# Stepwise replacements in an antibody Fv against an archaeal thioredoxin

The target is the probable thioredoxin of Archaeoglobus fulgidus: MVMMKLFTSPTCPYCPKAEKVVSKVAKEEGVLAINLPVNTDEGLKEALKFGIRGVPALVINDKYLILGVPDEGELRQLIRKLKGGEEYGAS

The starting Fv, numbered sequentially along each chain, is: VH: EVQLVQSGAEVKKPGSSVKVSCKASGGNFRSMMISWVRQAPGQGLEWMGGIVPTVGTGNYAQKFQGRVTITADESTSTAYMELSSLRSEDTAVYYCARVDFDTSGYDIWGQGTLVTVSS VL: NFMLTQPHSVSESPGKTVTISCTRSSGNIGRGLLYWYQQRPGSAPTTVIYRGNNRPSGVPDRFSGSIDSSSNSASLTISGLKTEDEADYYCQSDDGITLTDVFGGGTKLTVL

Here is the predicted structure of the unmutated complex.
Amino acid sequence: MVMMKLFTSPTCPYCPKAEKVVSKVAKEEGVLAINLPVNTDEGLKEALKFGIRGVPALVINDKYLILGVPDEGELRQLIRKLKGGEEYGAS
Amino acid sequence: EVQLVQSGAEVKKPGSSVKVSCKASGGNFRSMMISWVRQAPGQGLEWMGGIVPTVGTGNYAQKFQGRVTITADESTSTAYMELSSLRSEDTAVYYCARVDFDTSGYDIWGQGTLVTVSS
Amino acid sequence: NFMLTQPHSVSESPGKTVTISCTRSSGNIGRGLLYWYQQRPGSAPTTVIYRGNNRPSGVPDRFSGSIDSSSNSASLTISGLKTEDEADYYCQSDDGITLTDVFGGGTKLTVL
Repeated sequence: MVMMKLFTSPTCPYCPKAEKVVSKVAKEEGVLAINLPVNTDEGLKEALKFGIRGVPALVINDKYLILGVPDEGELRQLIRKLKGGEEYGAS
Repeated sequence: EVQLVQSGAEVKKPGSSVKVSCKASGGNFRSMMISWVRQAPGQGLEWMGGIVPTVGTGNYAQKFQGRVTITADESTSTAYMELSSLRSEDTAVYYCARVDFDTSGYDIWGQGTLVTVSS
Repeated sequence: NFMLTQPHSVSESPGKTVTISCTRSSGNIGRGLLYWYQQRPGSAPTTVIYRGNNRPSGVPDRFSGSIDSSSNSASLTISGLKTEDEADYYCQSDDGITLTDVFGGGTKLTVL
């Protein structure tokens, strides 16, 4: 199962673009995405758990960190690899 | 307008500790991310760690883990950086700086605190 | 795990244009997470460029930034040089893997 956590703020000029990219890829790939605003205590605490100090930032499966606006094509490829890898449970 | 004002210069002996303060005025201190960055004489900038007061737990660069403690006091709007087991190579100017979450860079810097470690 | 390399010093005359380079040793510099700081002697650094090519409020438009993905480098360009631009300039980026801030070694700008 793939989960995307997008960290944002209401004043962040690049966050609307990141939201569009993440939402598009999540819909295309049938995976879950949530928005975690860092102006909330929950969002801020979660961001700091991953060492995030700026928005937009994207965490996938609590493991893969992308800073800034994700490249749509690169994000899509990563999501597809994770869907395949998780299905086969390589460990 | 947010300002960060630091405590004055200190001279310390090897093996001792130093605690530098960083008082914020303006803004919402609880939700500020304050980082500590040092600069040895003639050297570049080096990140040490940071804190967000509402979270309360400091985050540290691996190099300083175990020697640095970063804390915040919301009642005085003041962040602190304490460095223990001082050595001569810890002689530096220590800056606090606010991380601007919207740009991910440092937008407000304190004036710096010179810490000199000599016998 | 990467380095940012800057020239040690650059110089140019008042009214002219100077460019300061910042080359990243590994990873993709073109993600827009590159920053430039100005530091005058005895003073704290101040931000002049964020996210590769954006100016904070109050920074003159003669300061500009650019990213060259093919050479994995960034540039700070200062046109119409003034004597008050004489300072040290640092680039900074983070490691998208470990979230460690990395500063370049700094460039001393002399305005002759």

All structures and outcomes here are computed predictions, untested by experiment.

## Step 1: VH S104T and VL R31T/G96M

We begin with VH S104T in CDR-H3, VL R31T in CDR-L1 and VL G96M in CDR-L3. The starting Fv cannot be placed reliably on the target, so the old residues have no assignable contacts.

Here is what these replacements do: they lower predicted affinity. The binding arrangement remains uncertain, so contacts offer no explanation, and we keep the starting design.

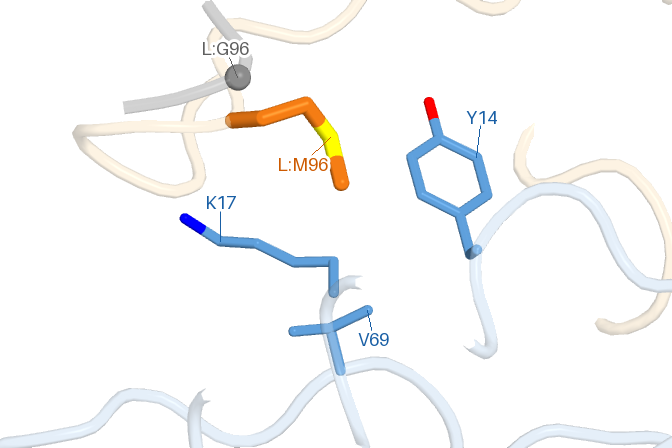
VL G96M near target Y14, K17 and V69, with the old binder overlaid on the new pose (old side chain gray, new one orange, target residues blue). Each close-up shows one of several predicted models, with close polar atoms joined by dashes; some don't hold up in repeat predictions, and the text doesn't count them.

## Step 2: VH V99T/S104W and VL R31F

VH V99T adds a hydroxyl to CDR-H3, while VH S104W and VL R31F bring in aromatic rings. Again, we cannot say what the old residues touch.

For predicted binding, this set is detrimental. The variant also lacks a dependable placement, leaving the cause open. The starting design stays.

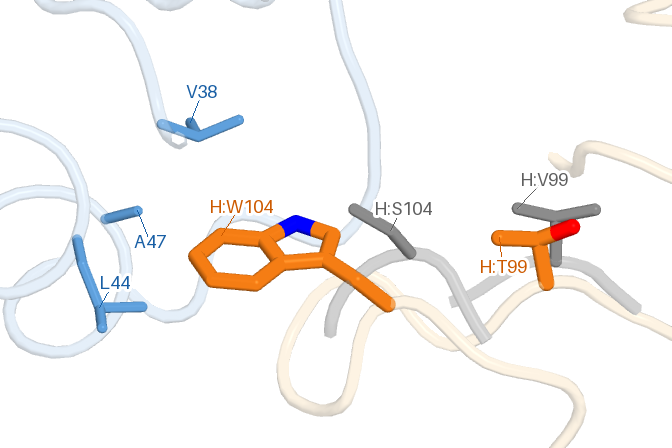
VH V99T/S104W with target V38, L44 and A47, the old binder overlaid on the new pose.

## Step 3: VH T103E and VL G96T

VH T103E puts a negative charge in CDR-H3, and VL G96T adds a small branched side chain to CDR-L3. Neither old residue has known partners.

Predicted affinity stands about level with that of the starting design. There are still no trustworthy contacts to interpret, and neither replacement is kept.

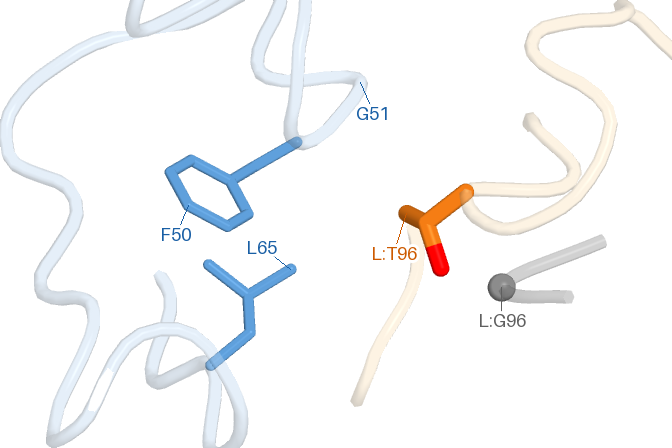
VL G96T with target F50, G51 and L65, the old binder overlaid on the new pose.

## Step 4: VH V99L and VL L33E/L99K

VH V99L lengthens a hydrophobic side chain, while VL L33E/L99K exchanges leucines in CDR-L1 and CDR-L3 for charged residues. The original contacts are again undefined.

Bearing these replacements, the Fv is predicted to bind far more strongly, and it becomes the best design so far. It now has a defined position: VH L99 rests against target R53, VL K99 meets target G51, and VL E33 grazes target L67. Support for the target loop carrying G51 and R53 may explain the gain, though we cannot credit any single replacement.

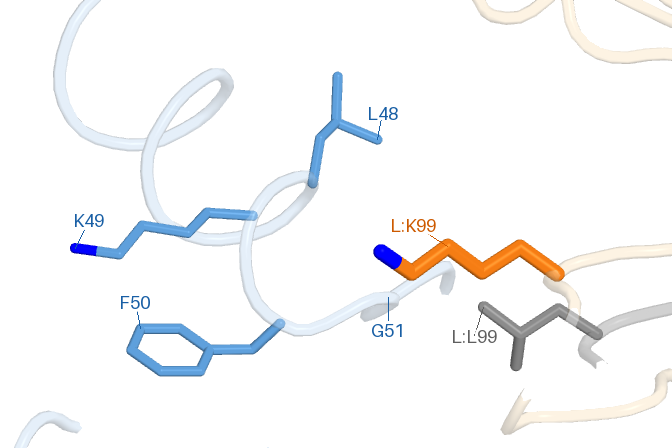
VL L99K with target L48, K49, F50 and G51, the old binder overlaid on the new pose.

## Step 5: VH F101L/D102M

These replacements alter neighbors in CDR-H3. VH F101 lies against target V38, L44 and R53, and its backbone hydrogen-bonds to that of target V55. VH D102 hydrogen-bonds to target S9 and T11 and contacts T11 and C12.

The F101L/D102M variant is expected to bind far less strongly, and it is dropped. It no longer has a reliable placement. Losing the aromatic ring, the carboxylate's hydrogen bonds, or both probably removes an anchor.

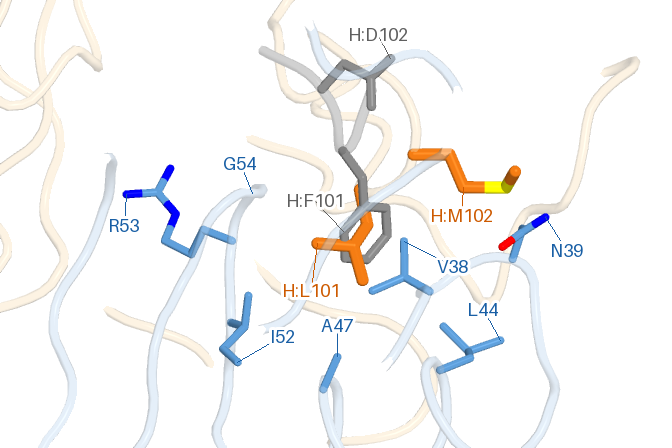
VH F101L/D102M with target residues including V38, L44, I52 and R53.

## Step 6: VH F101W and VL D94Y

VH F101, beside target V38, L44 and R53, now becomes tryptophan. VL D94 in CDR-L3, which contacts target R53, becomes tyrosine.

Here is what the pair does: it raises predicted affinity, and both replacements carry forward. VH W101 retains the phenylalanine's contacts and backbone hydrogen bond while also reaching target A47, L48, I52 and G54. VL Y94 stays against target R53, although VL K99 loses touch with target G51. The larger indole plausibly fills the space between the target's helix and the following loop, but the tyrosine may contribute as well.

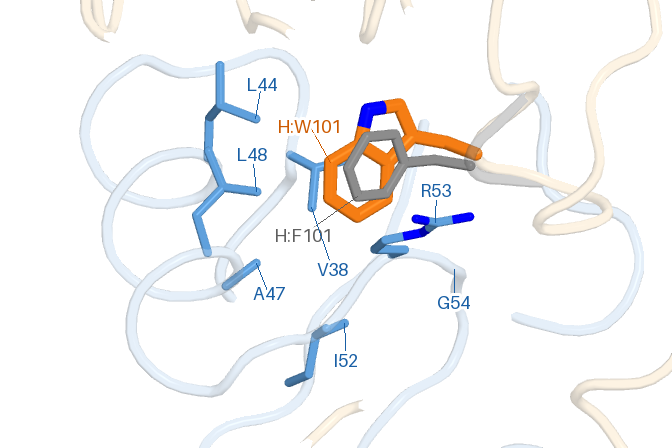
VH F101W among target V38, L44, A47, L48, I52, R53 and G54.

## Step 7: VL E33Y

In the best design so far, VL E33 leans on L67 in a target strand. This step replaces it alone with tyrosine.

For predicted binding, E33Y is detrimental, so glutamate stays. Yet the tyrosine contacts target L67 and R53 and hydrogen-bonds to the R53 backbone. Elsewhere, VH D102 reaches target P13, and VL Y94 hydrogen-bonds to the target G51 backbone. These gains do not explain the decline: a richer set of contacts need not mean a better design.

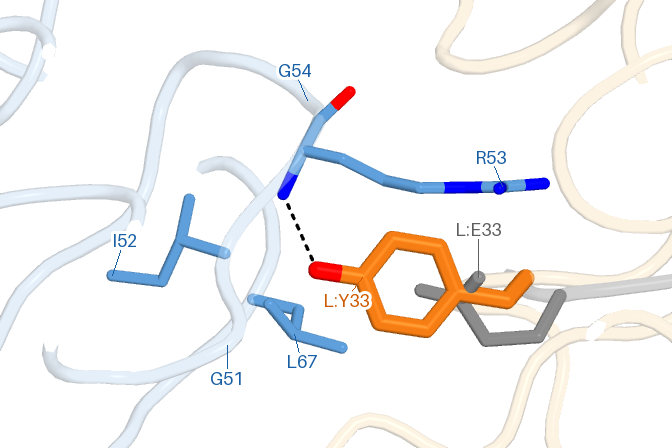
VL E33Y with target G51, I52, R53, G54 and L67.

## Step 8: VH M33L and VL G96I

VH M33 in CDR-H1, which touches target R53, becomes leucine. VL G96, with no persistent target contact, becomes isoleucine.

Computed affinity stands above that of the best design so far, and we keep both. VH L33 still touches target R53, while VL I96 reaches target G51 and L65. VL Y94 gains a hydrogen bond to the target G51 backbone, and VL K99 regains contact with that glycine. A closer fit of CDR-L3 is a likely reason, although the two replacements are not tested separately.

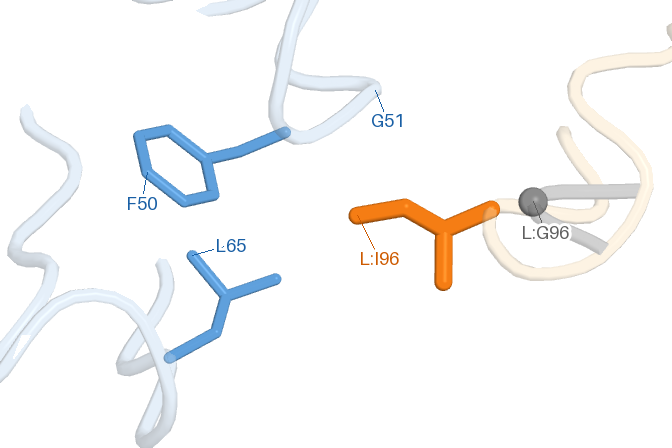
VL G96I with target F50, G51 and L65.

## Step 9: VH S31H

VH S31 in CDR-H1 only brushes L44 in the target's helix. Histidine takes its place.

Bearing S31H, the Fv is predicted to bind more strongly and becomes the best design so far. The histidine lies against target N39, T40 and L44 and hydrogen-bonds to D41 and the N39 backbone. Here the gain belongs to one replacement. The imidazole probably spans a gap that serine cannot, offering both a packing surface and polar nitrogens.

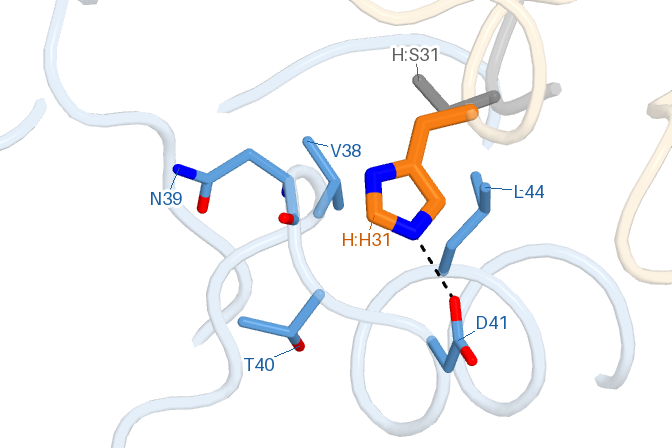
VH S31H with target V38, N39, T40, D41 and L44.

## Step 10: VH L33W/D102F

Both positions receive aromatic side chains. Beforehand, VH L33 contacts target R53, while VH D102 hydrogen-bonds to target S9 and T11 and sits against T11 and C12.

The L33W/D102F variant is expected to bind less strongly, so we set it aside. VH W33 touches target L48 and R53, and CDR-H2 gains packing along the target's helix, but VH W101 loses target L48. VH F102 meets target C12, P13 and Y14 without the aspartate's hydrogen bonds. The added packing may fail to repay those bonds, or the tryptophans may compete for space.

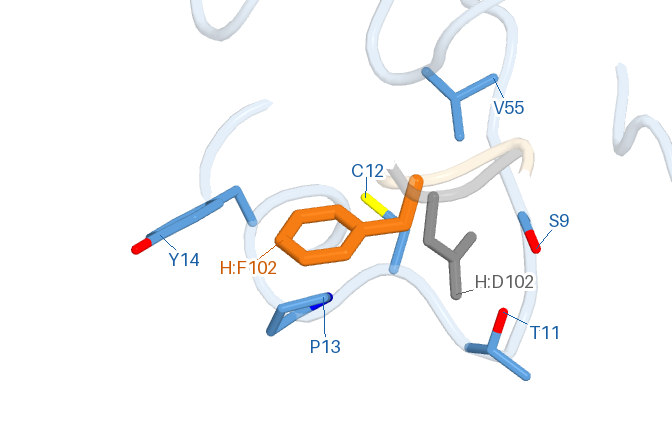
VH D102F with target S9, T11, C12, P13, Y14 and V55.

## Step 11: VH T54L/D100N and VL N53S

VH T54 in CDR-H2, which hydrogen-bonds to target D41, becomes leucine. VH D100N and VL N53S alter residues without lasting target contacts.

Here is what the trio does: it raises predicted affinity slightly, and all three carry forward. VH L54 trades the hydrogen bond for packing against target D41, L44 and K45, while the other two still make no consistent contact. Better coverage of the helix is a plausible cause, though indirect effects remain possible.

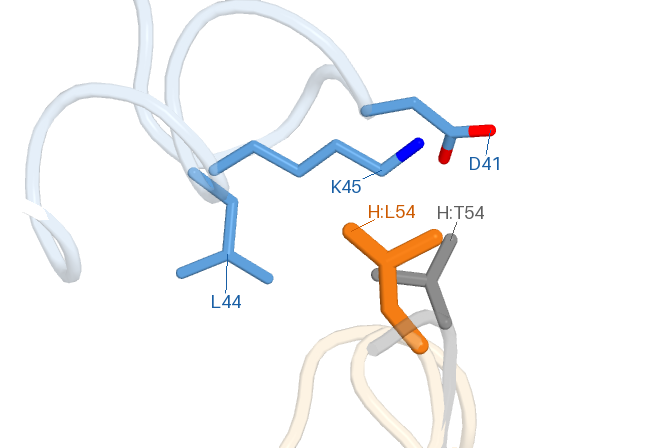
VH T54L with target D41, L44 and K45.

## Step 12: VH W101F/S104G and VL G30K

VH W101F restores phenylalanine where tryptophan spans the target's helix and adjoining loop. VH S104G removes a side chain at a position skimming target R53 and G54, and VL G30K changes a residue with no regular target partner.

For predicted binding, the combination is roughly neutral, and it is not adopted. VH F101 keeps target V38, L44, L48, R53 and the backbone bond to V55, but gives up A47, I52 and G54. VH V52 loses target L44, while VH G104 and VL K30 remain as peripheral as their predecessors. Phenylalanine may therefore suffice here, unless the accompanying replacements mask a cost.

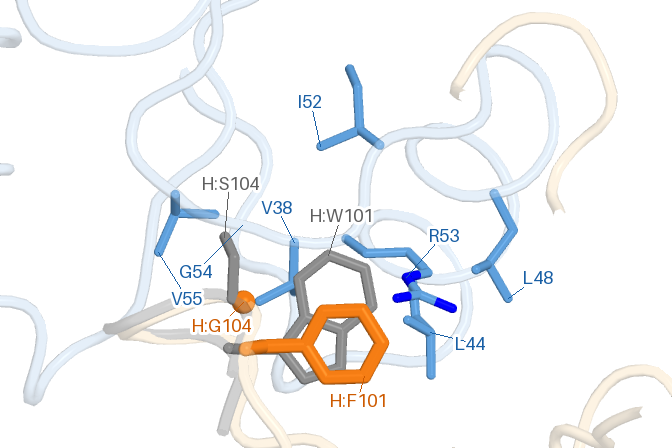
VH W101F/S104G with target residues including V38, L44, L48, R53 and G54.

## Step 13: VH H31Y and VL N54W/D101E

VH H31Y replaces the histidine touching target N39, T40, D41 and L44. VL N54W replaces a CDR-L2 residue hydrogen-bonded to target Y14, and VL D101E lengthens an acid salt-bridged to target R53.

Modelled affinity stands about level with that of the best design so far, which we retain. VH Y31 keeps the hydrogen bond to target D41 but not to N39, VL W54 packs against target Y14, and VL E101 preserves the salt bridge. Elsewhere, VH D102 and VH S104 gain hydrogen bonds, while VH Y106 loses its bond to target R53 and some VH packing disappears. Gains and losses may simply cancel.

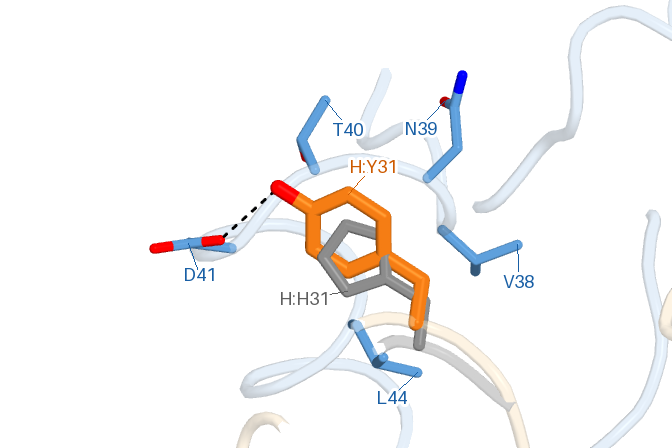
VH H31Y with target V38, N39, T40, D41 and L44.

## Step 14: VH R30N and VL Y94W

VH R30, salt-bridged to target D41, becomes asparagine. VL Y94, which lies on target R53 and hydrogen-bonds to the G51 backbone, becomes tryptophan.

Bearing both, the Fv is predicted to bind with about unchanged strength, and neither is kept. VL W94 reproduces the tyrosine's contacts, whereas VH N30 loses the salt bridge and only grazes target L44. That bridge may be dispensable, or the tryptophan may compensate.

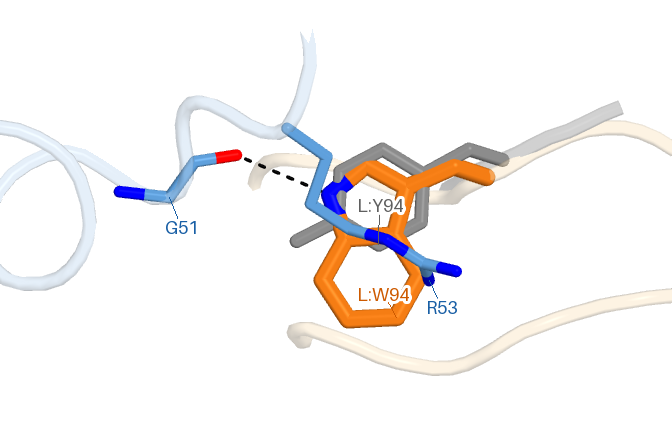
VL Y94W with target G51 and R53.

## What this target wants from a binder

The best design overall comes from step 11 and is predicted to bind far more strongly than the start. It carries VH S31H/M33L/T54L/V99L/D100N/F101W and VL L33E/N53S/D94Y/G96I/L99K.

Its sequence is: VH: EVQLVQSGAEVKKPGSSVKVSCKASGGNFRHMLISWVRQAPGQGLEWMGGIVPLVGTGNYAQKFQGRVTITADESTSTAYMELSSLRSEDTAVYYCARLNWDTSGYDIWGQGTLVTVSS VL: NFMLTQPHSVSESPGKTVTISCTRSSGNIGRGELYWYQQRPGSAPTTVIYRGSNRPSGVPDRFSGSIDSSSNSASLTISGLKTEDEADYYCQSYDIITKTDVFGGGTKLTVL

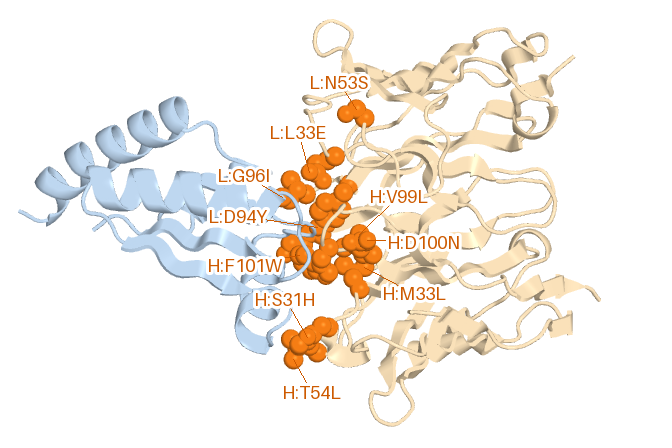
The final complex, with the target pale blue, the binder pale orange and side chains that differ from the start as orange spheres.

The predictions favor an aromatic residue, tryptophan or perhaps phenylalanine, at VH 101 against the target's helix and R53 loop, with aspartate at VH 102 bonding to target S9 and T11. Around target D41 and L44, they favor a hydrogen-bonding ring at VH 31, where histidine has the clearest support, and more tentatively leucine at VH 54.

The favored designs surround target R53 with leucines at VH 33 and VH 99, tyrosine at VH 106, an aromatic at VL 94 and an acid at VL 101. Isoleucine at VL 96 and lysine at VL 99 cover target G51.

The predictions argue against tyrosine at VL 33. They also disfavor variants with leucine at VH 101 or a hydrophobic residue at VH 102, although those replacements are tested only in combinations.